# Nanobody design against a Chloroflexota dimethylarginine dimethylaminohydrolase

The surface this nanobody covers is a patch of loops and helical segments on N(G),N(G)-dimethylarginine dimethylaminohydrolase from Chloroflexota. Three separate stretches of the target chain form the patch, which mixes nonpolar side chains, exposed backbone and a few charges. All structures and outcomes here are computed predictions, and none has been tested experimentally.

Target sequence: MTFSQALLRRPAATMVAGITTAALGLPDYQLALAQHHQYDLALQAAGLTTTVLEALPDFPDSVFVEDCAVLAGSLAVLTRPGAGSRRGEELAIRAALEGIFSQVLQIEAPATLDGGDICQIDDHFLLGVSARTDRAGAEALAALLTEKGFSSEPVDITSWSGILHLKSAINYLGDGMLLVDERLARHPAIARYECILVPQQEAYAANSLRVNDRVLVPAGFSLTQKKISQAGLRTVSLNMSEFQKLDGGLSCLSLRW

Starting nanobody (VHH, 122 residues): EVQLVESGGGVVQPGGSLRLSCAASGFTFSEYDLYWYRQAAGIERELIASIKKDGIAQYVDSVKGRFTISRDNSENTMYLQMNSLRAEDTGLYYCAAAFIHEDWVGPIKFYWGQGTLVTVSS

Co-folded model of the target and the binder:
């Protein structure tokens, strides 16, 4: 998948109040700002032009902009986040998207959808049904994607222990290849692809991000990084410790097109 | 009107101790999560400690083992006991409060105090 643009949002000092199950301690805000800046630079080094929006202190999770929209060709779909404390973040990103995409639509109440549940594989979309994305939200998005010539299928992840979003466990690396938490490799929607399996002890690294000619991988997950490199893909390792404390991975920090 | 008023700041030598207080009014104190932030010169204010409404306390690595956050719901007061102070601990210390609930819909409003100055100098 080739990208030329990315949209990011600066972490808020209130990020400590963000939603997490990680039990890894409090985020260090200065370190989070530094890690976010290095992520931005890594996207630019991969050839993307980046736009970084101002922090939203009233939305502690707002740095995770991926959850706020789904991008498909000329279409942008504003989500309706499953977590109540995040509702309103999608509206804060609308103006930026309307300047770029010819069509900006939205998921309507009472449906819920988080962008982190949406995994694009070329012209096909896997739509995670989760605690954050309900079946009505997935169905609403599927209809919009079909109208634009894309295909999709739902993947119910509600029984996947310890997994918040589909992309917490599965990410597309291009060329028919998925990076997959090893516990999930046999699911029918996944097993038909070539898979690089992430060892359970490195499960966080399942959220690695292919951008153009390289894969961004969280630092400290050497088994996973080695497997990606052995598949012939260039890797760049980035420190993500402060976002990991908030259940956030590399894909979560930007929207890309 | 929500009010948070910090007190207990002052000048102390390295290795010394201070106890900060944050007196709160205008909200149901026992239902709020509470925070201490600090702002050193030239940088944005940053979280250093939190204490949830259920009493669970957490700390950033730079203060862990040296600082203790606590709350007294009967007095609507939060405390920060600071031991083994270092020059790097110099700054304005702010208390903050936010209502965090899984059923809440909409923005998370942080309420802030005015800050109390801590100076660690030899």
């Amino acid at each position: 998948m080739t990208f030329s643009q990315a949209l990011l949002r600066r972490p808020a000092a209130t990020m400590v109040a963000g939603i997490t199950t990680a039990a890894l301690g409090l985020p260090d805000y200065q370190l989070a700002l530094a890690q976010h800046h290095q992520y931005d630079l890594a996207l630019q080094a991969a050839g993307l032009t980046t736009t970084v929006l101002e922090a939203l202190p009233d939305f502690p999770d707002s740095v995770f902009v991926e959850d706020c929209a789904v991008l498909a060709g000329s279409l942008a779909v504003l989500t309706r986040p499953g977590a109540g404390s995040r509702r309103g973040e999608e509206l804060a990103i609308r103006a930026a998207l309307e300047g770029i995409f010819s069509q900006v639509l939205q998921i309507e109440a009472p449906a819920t959808l988080d962008g982190g549940d949406i995994c694009q594989i070329d012209d096909h979309f896997l739509l995670g049904v989760s605690a954050r994305t309900d079946r009505a939200g997935a169905e609403a998005l599927a209809a919009l994607l079909t109208e634009k010539g894309f295909s999709s299928e739902p993947v119910d992840i509600t029984s996947w222990s310890g997994i918040l979003h589909l992309k917490s466990a599965i990410n597309y690396l291009g060329d028919g290849m998925l990076l997959v938490d090893e516990r999930l490799a046999r699911h029918p929607a996944i097993a038909r692809y070539e898979c690089i399996l992430v060892p359970q002890q490195e499960a966080y690294a399942a959220n690695s991000l292919r951008v153009n000619d390289r894969v961004l991988v969280p630092a400290g997950f050497s088994l996973t990084q080695k497997k990606i490199s052995q598949a012939g893909l260039r890797t760049v390792s980035l420190n993500m410790s402060e976002f990991q404390k908030l259940d956030g991975g590399l894909s979560c920090l930007s929207l890309r097109w | 009107e929500v009010q948070l008023v910090e007190s207990g700041g002052g000048v102390v030598q390295p290795g010394g101790s201070l106890r900060l207080s944050c007196a709160a009014s205008g909200f149901t104190f026992s239902e709020y999560d509470l925070y201490w932030y600090r702002q050193a010169a030239g940088i944005e204010r940053e979280l250093i400690a939190s204490i949830k409404k259920d009493g669970i306390a957490q700390y950033v690595d730079s203060v862990k083992g040296r600082f203790t956050i606590s709350r007294d719901n009967s007095e609507n007061t939060m405390y920060l006991q600071m031991n083994s102070l270092r020059a790097e601990d110099t700054g304005l210390y702010y208390c903050a409060a936010a209502f965090i609930h899984e059923d809440w819909v909409g923005p998370i409003k942080f309420y802030w105090g005015q800050g109390t100055l801590v100076t660690v100098s030899s």

Residues are numbered sequentially along each chain, not by an antibody scheme. The binder's CDR3 lies across target Thr14, Ala17, Asp58 to Pro60, Gly84, Ser85 and Arg87. Its CDR1, CDR2 and framework meet target Arg10, Ala13, Val16, Leu26 and Tyr29. Each step makes one edit to the baseline, meaning the best design so far, and is judged against it.

## 1. Isoleucine 100 to glutamate

Against the target, the isoleucine 100 to glutamate variant is predicted to perform far worse than the baseline. Binder Ile100, in CDR3, only grazes target Ala17, yet with glutamate the nanobody cannot be placed on the target with confidence. So light a contact hardly explains the loss. Isoleucine may support the loop's shape, or a charge may be costly in these nonpolar surroundings. The starting design remains the baseline.

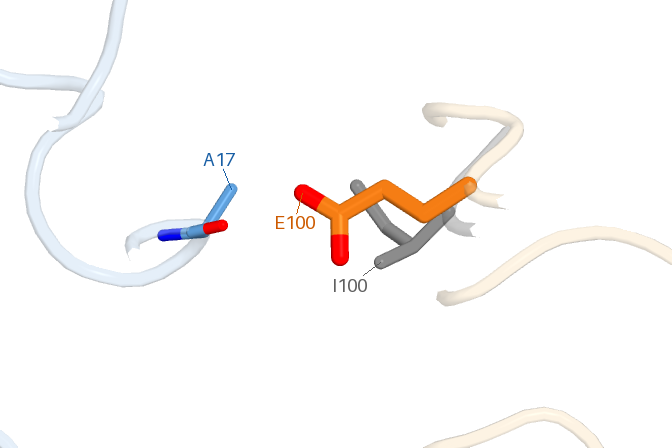
Isoleucine 100 to glutamate near target Ala17, with the variant laid onto the earlier pose, the old side chain gray, the new one orange and the target blue. Dashes in these pictures mark polar contacts in a single prediction; the text follows the consensus of the predictions, so the two can differ.

## 2. Lysine 109 to histidine

Modelling lysine 109 to histidine suggests better binding to the target. Both side chains at this CDR3 position just brush target Asp58, so the contacts do not explain the gain. Lysine forms no salt bridge with that aspartate, and a shorter, mostly neutral ring may simply suit the loop better. The edit is carried forward into the baseline.

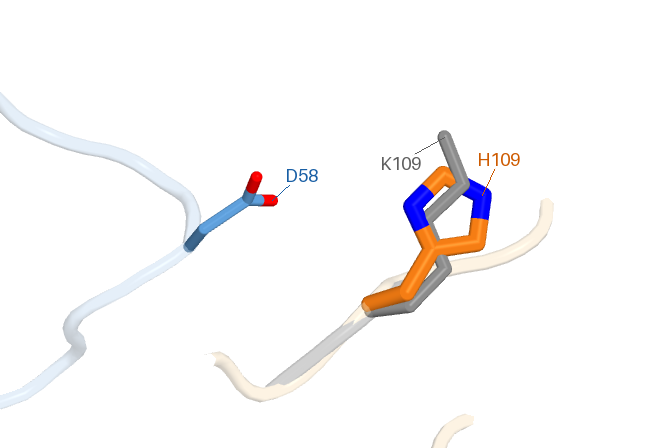
Lysine 109 to histidine, beside target Asp58.

## 3. Tyrosine 35 to tryptophan

For tyrosine 35 to tryptophan, the computed result is a large loss of binding relative to the baseline. Binder Tyr35, in CDR1, rests against target Val16, whereas tryptophan meets Ala17 instead. Binder Glu46 also loses its packing with target Tyr29, and binder Val105 with target Gly84. The bulkier ring probably disturbs how the nanobody sits across the patch. Tyr35 stays.

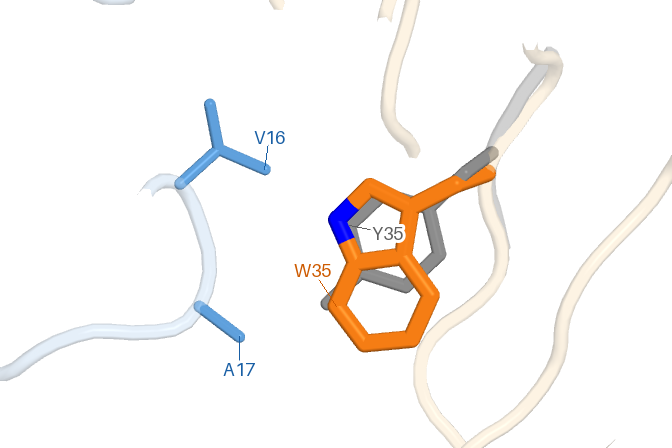
Tyrosine 35 to tryptophan, with target Val16 and Ala17.

## 4. Isoleucine 100 to methionine

The isoleucine 100 to methionine variant is expected to perform worse against the target than the baseline. Methionine makes fuller contact with target Ala17 than isoleucine does, but binder Val60 comes away from target Leu26. Taken with step 1, this suggests that a compact, branched, nonpolar residue fits best, and that a flexible nonpolar chain does less harm than a charge. Ile100 is retained.

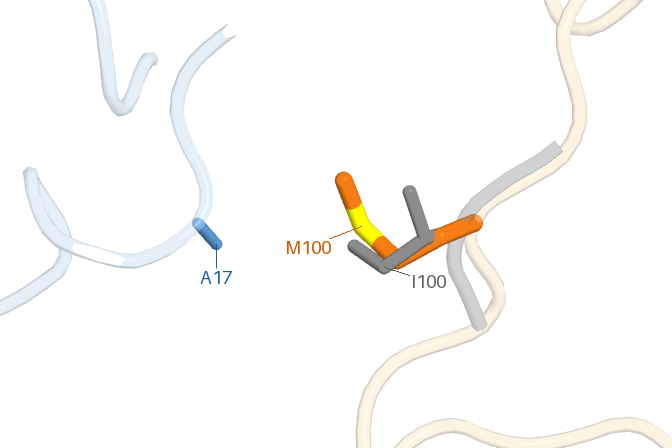
Isoleucine 100 to methionine, next to target Ala17.

## 5. Tyrosine 35 to glycine

The prediction for tyrosine 35 to glycine points to much poorer binding. Glycine removes the ring that covers target Val16, and no reliable placement of the binder emerges. Since both tryptophan and glycine fare badly, the position appears to need a side chain of about tyrosine's size and shape. The baseline is unchanged.

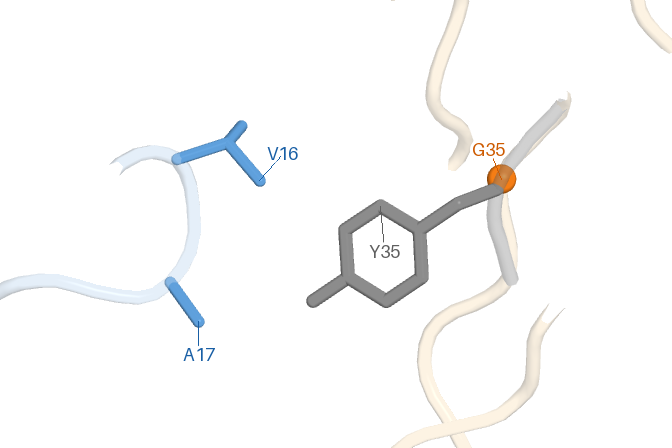
Tyrosine 35 to glycine, overlaid on the earlier pose, with target Val16 and Ala17.

## 6. Valine 105 to aspartate

With valine 105 to aspartate, modelled binding shows a loss relative to the baseline. Binder Val105, in CDR3, lies against target Gly84 and Arg87. Aspartate trades that packing for a salt bridge to Arg87, and binder Val60 loses contact with target Leu26. The new charge pair probably fails to repay the lost packing and the cost of stripping water from a carboxylate. The edit is dropped.

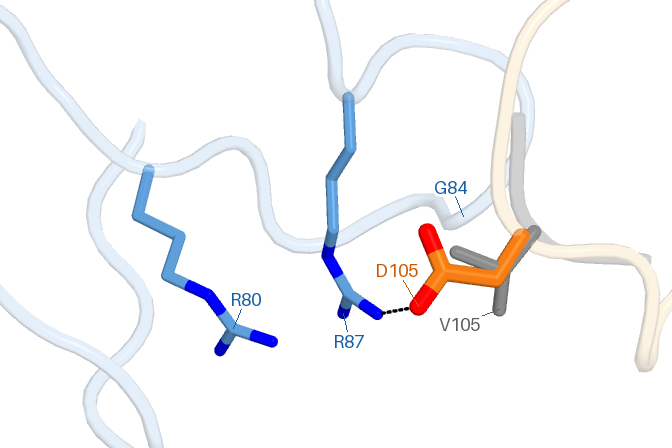
Valine 105 to aspartate, among target Arg80, Gly84 and Arg87.

## 7. Isoleucine 108 to leucine

Against the target, the isoleucine 108 to leucine variant is predicted to do worse than the baseline. Either residue at this CDR3 position makes a backbone-to-backbone hydrogen bond with target Asp58 and sits against Pro60 and Ser85. The differences lie elsewhere: binder Glu46 no longer rests on target Tyr29, nor binder Val105 on target Gly84. Moving the side chain's branch point may subtly shift the loop and the binder with it. Ile108 stays.

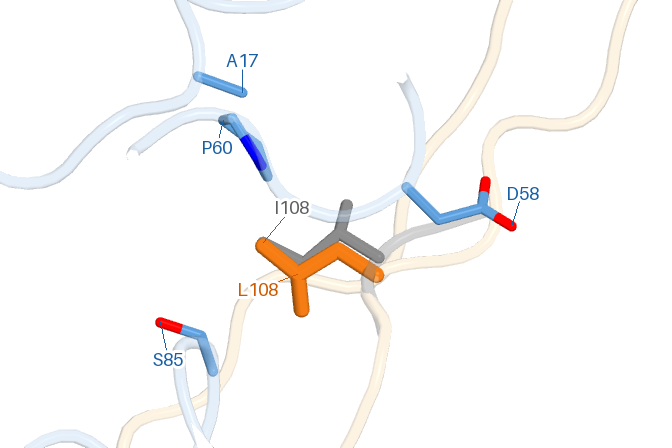
Isoleucine 108 to leucine, with target Ala17, Asp58, Pro60 and Ser85.

## 8. Serine 50 to arginine

Modelling serine 50 to arginine suggests stronger binding to the target. In the baseline, Ser50 of CDR2 has only a glancing contact with target Leu26. Arginine reaches target Val16, lies against it and donates a hydrogen bond to its backbone. The gain plausibly comes from a long side chain that supplies both packing and a polar tip, with no need for an acidic partner. Arg50 joins His109 in the baseline.

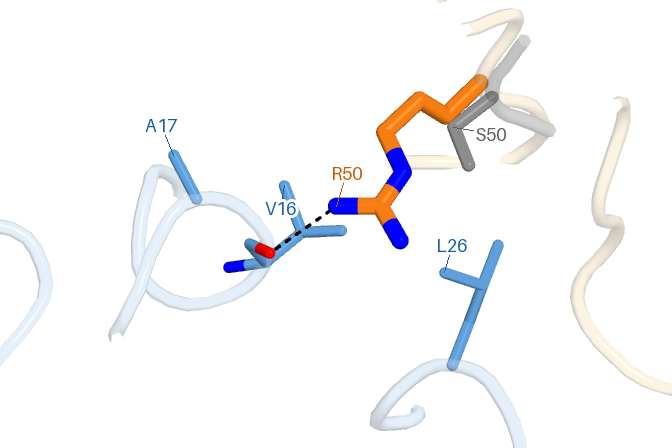
Serine 50 to arginine, with target Val16, Ala17 and Leu26.

## 9. Tryptophan 104 to leucine

For tryptophan 104 to leucine, computed binding falls below the baseline. The backbone of binder Trp104, in CDR3, is hydrogen-bonded to that of target Ser85. Leucine loses this bond and only skims Gly84 and Ser85, while the neighbouring binder Val105 loses its packing with Gly84. Because the bond belongs to the main chain, the indole probably helps indirectly, by holding the loop in position. Trp104 is kept.

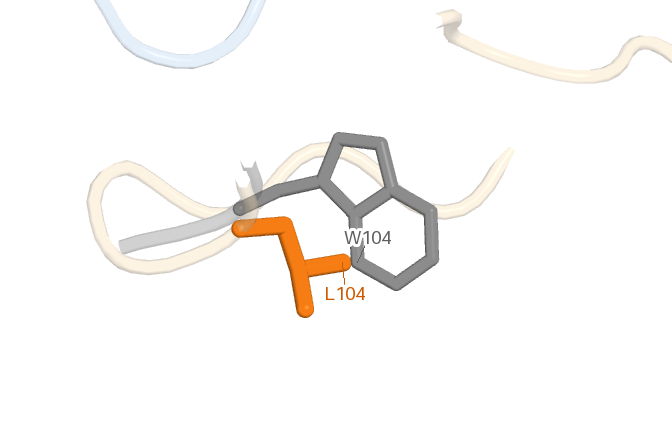
Tryptophan 104 to leucine, with no target residue near enough to be drawn.

## 10. Phenylalanine 110 to glutamine

The phenylalanine 110 to glutamine variant is expected to perform far worse than the baseline. Binder Phe110, in CDR3, covers target Thr14 and Ala17, and with glutamine the binder's position becomes uncertain. The methyl groups of these small target residues likely suit a flat nonpolar ring much better than a flexible amide. The edit is not adopted.

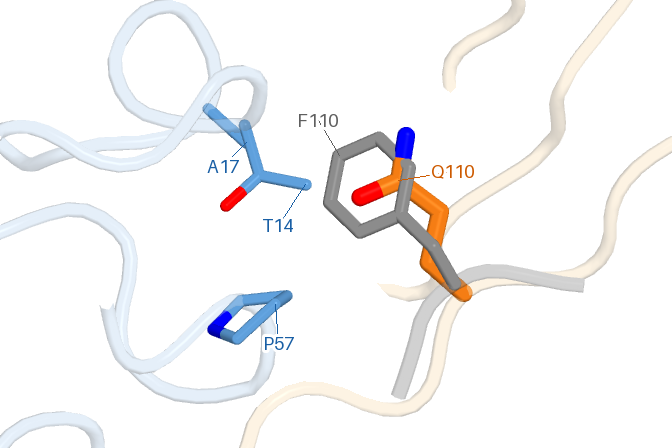
Phenylalanine 110 to glutamine, overlaid on the earlier pose, with target Thr14, Ala17 and Pro57.

## 11. Isoleucine 108 to leucine

Modelling isoleucine 108 to leucine, now on the baseline carrying Arg50, suggests poorer binding. Leucine keeps the backbone hydrogen bond to target Asp58 and the contact with Pro60, but gives up isoleucine's contact with Ser85. The lost contacts differ from those of step 7 while the outcome agrees, which points to a preference for isoleucine's shape. Ile108 remains.

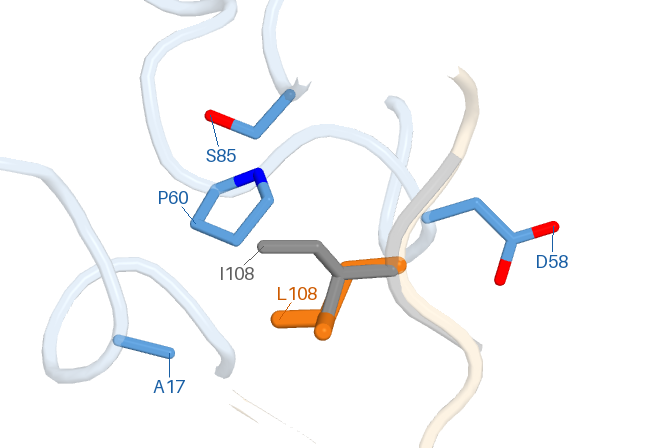
Isoleucine 108 to leucine, shown among target Ala17, Asp58, Pro60 and Ser85.

## 12. Histidine 109 to tyrosine

For histidine 109 to tyrosine, predicted binding is roughly at parity with the baseline. Tyrosine settles against target Asp58, which histidine only brushes, but the closer contact brings no clear benefit. Together with step 2, this suggests that either ring suits the position and that packing against Asp58 matters little here. His109 stays in the baseline.

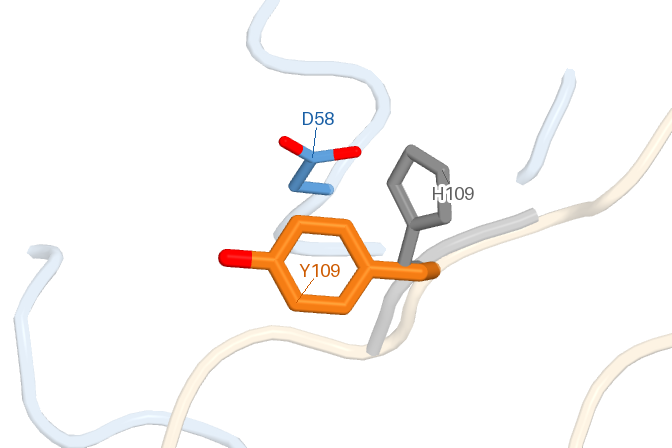
Histidine 109 to tyrosine, beside target Asp58.

## 13. Proline 107 to leucine

Against the target, the proline 107 to leucine variant is predicted to perform far worse than the baseline. Binder Pro107, in CDR3, nestles against target Asp58 and Phe59, whereas the leucine variant yields no trustworthy arrangement of the complex. The proline sits between binder Gly106 and Ile108, both hydrogen-bonded to the target's backbone. Its rigid ring probably aligns those bonds in a way leucine cannot. Pro107 is retained.

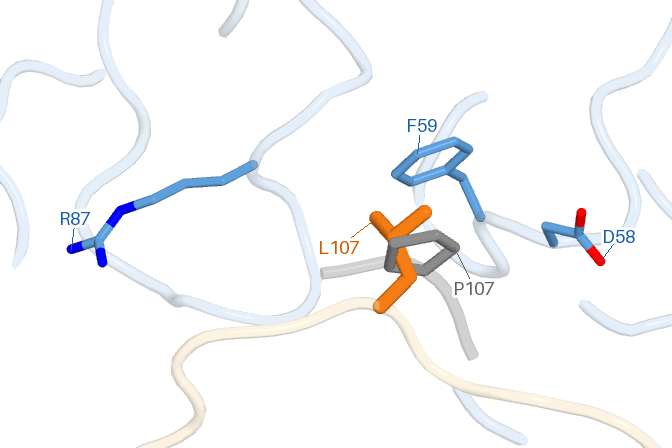
Proline 107 to leucine, overlaid on the earlier pose, with target Asp58, Phe59 and Arg87.

## 14. Phenylalanine 110 to arginine

The prediction for phenylalanine 110 to arginine indicates much poorer binding. Arginine keeps the contact with target Thr14 but loses Ala17, and binder Val105 loses its packing with target Gly84. As with glutamine, a flexible side chain with a polar end seems a poor substitute for a broad nonpolar face. Phe110 stays.

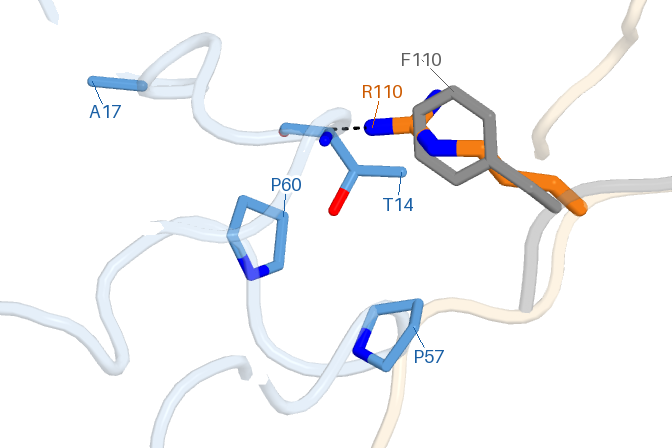
Phenylalanine 110 to arginine, with target Thr14, Ala17, Pro57 and Pro60.

## The final design

The best design carries two edits, lysine 109 to histidine and serine 50 to arginine. It is predicted to perform far better than the starting nanobody, and its interface is modelled with confidence.

Final sequence: EVQLVESGGGVVQPGGSLRLSCAASGFTFSEYDLYWYRQAAGIERELIARIKKDGIAQYVDSVKGRFTISRDNSENTMYLQMNSLRAEDTGLYYCAAAFIHEDWVGPIHFYWGQGTLVTVSS

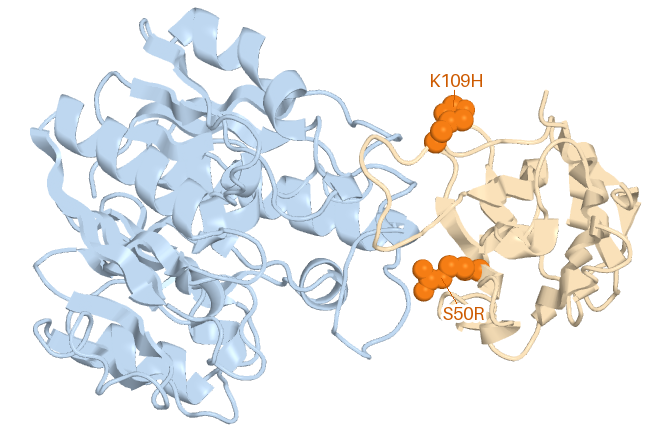
The whole final complex, with the target pale blue, the binder pale orange and the changed side chains, Arg50 and His109, as orange spheres.

## What this target wants from a binder

The predictions favor a CDR3 shaped to pair with the target's backbone: binder Trp104 with Ser85, Gly106 with Gly84, and Ile108 with Asp58. Along this loop they prefer branched nonpolar residues at Ile100, Val105 and Ile108, a large ring at Trp104, a rigid Pro107, and the aromatic face of Phe110 over target Thr14 and Ala17. At binder position 109, histidine improves on lysine, and tyrosine does about as well as histidine.

Around target Val16, the predictions favor the ring of binder Tyr35 and the long hydrogen-bond donor Arg50. The framework adds contacts that no step tests: binder Tyr37 with target Ala13, Glu44 with Arg10 and Tyr29, and Leu47 with Val16 and Leu26.

The edits most strongly disfavored put an acid at binder position 100 or a polar side chain at 110, enlarge or remove the ring at 35, or replace Pro107 with leucine. An attractive local contact is not enough either, since aspartate at 105 gains a salt bridge and methionine at 100 gains packing, yet both lower predicted binding.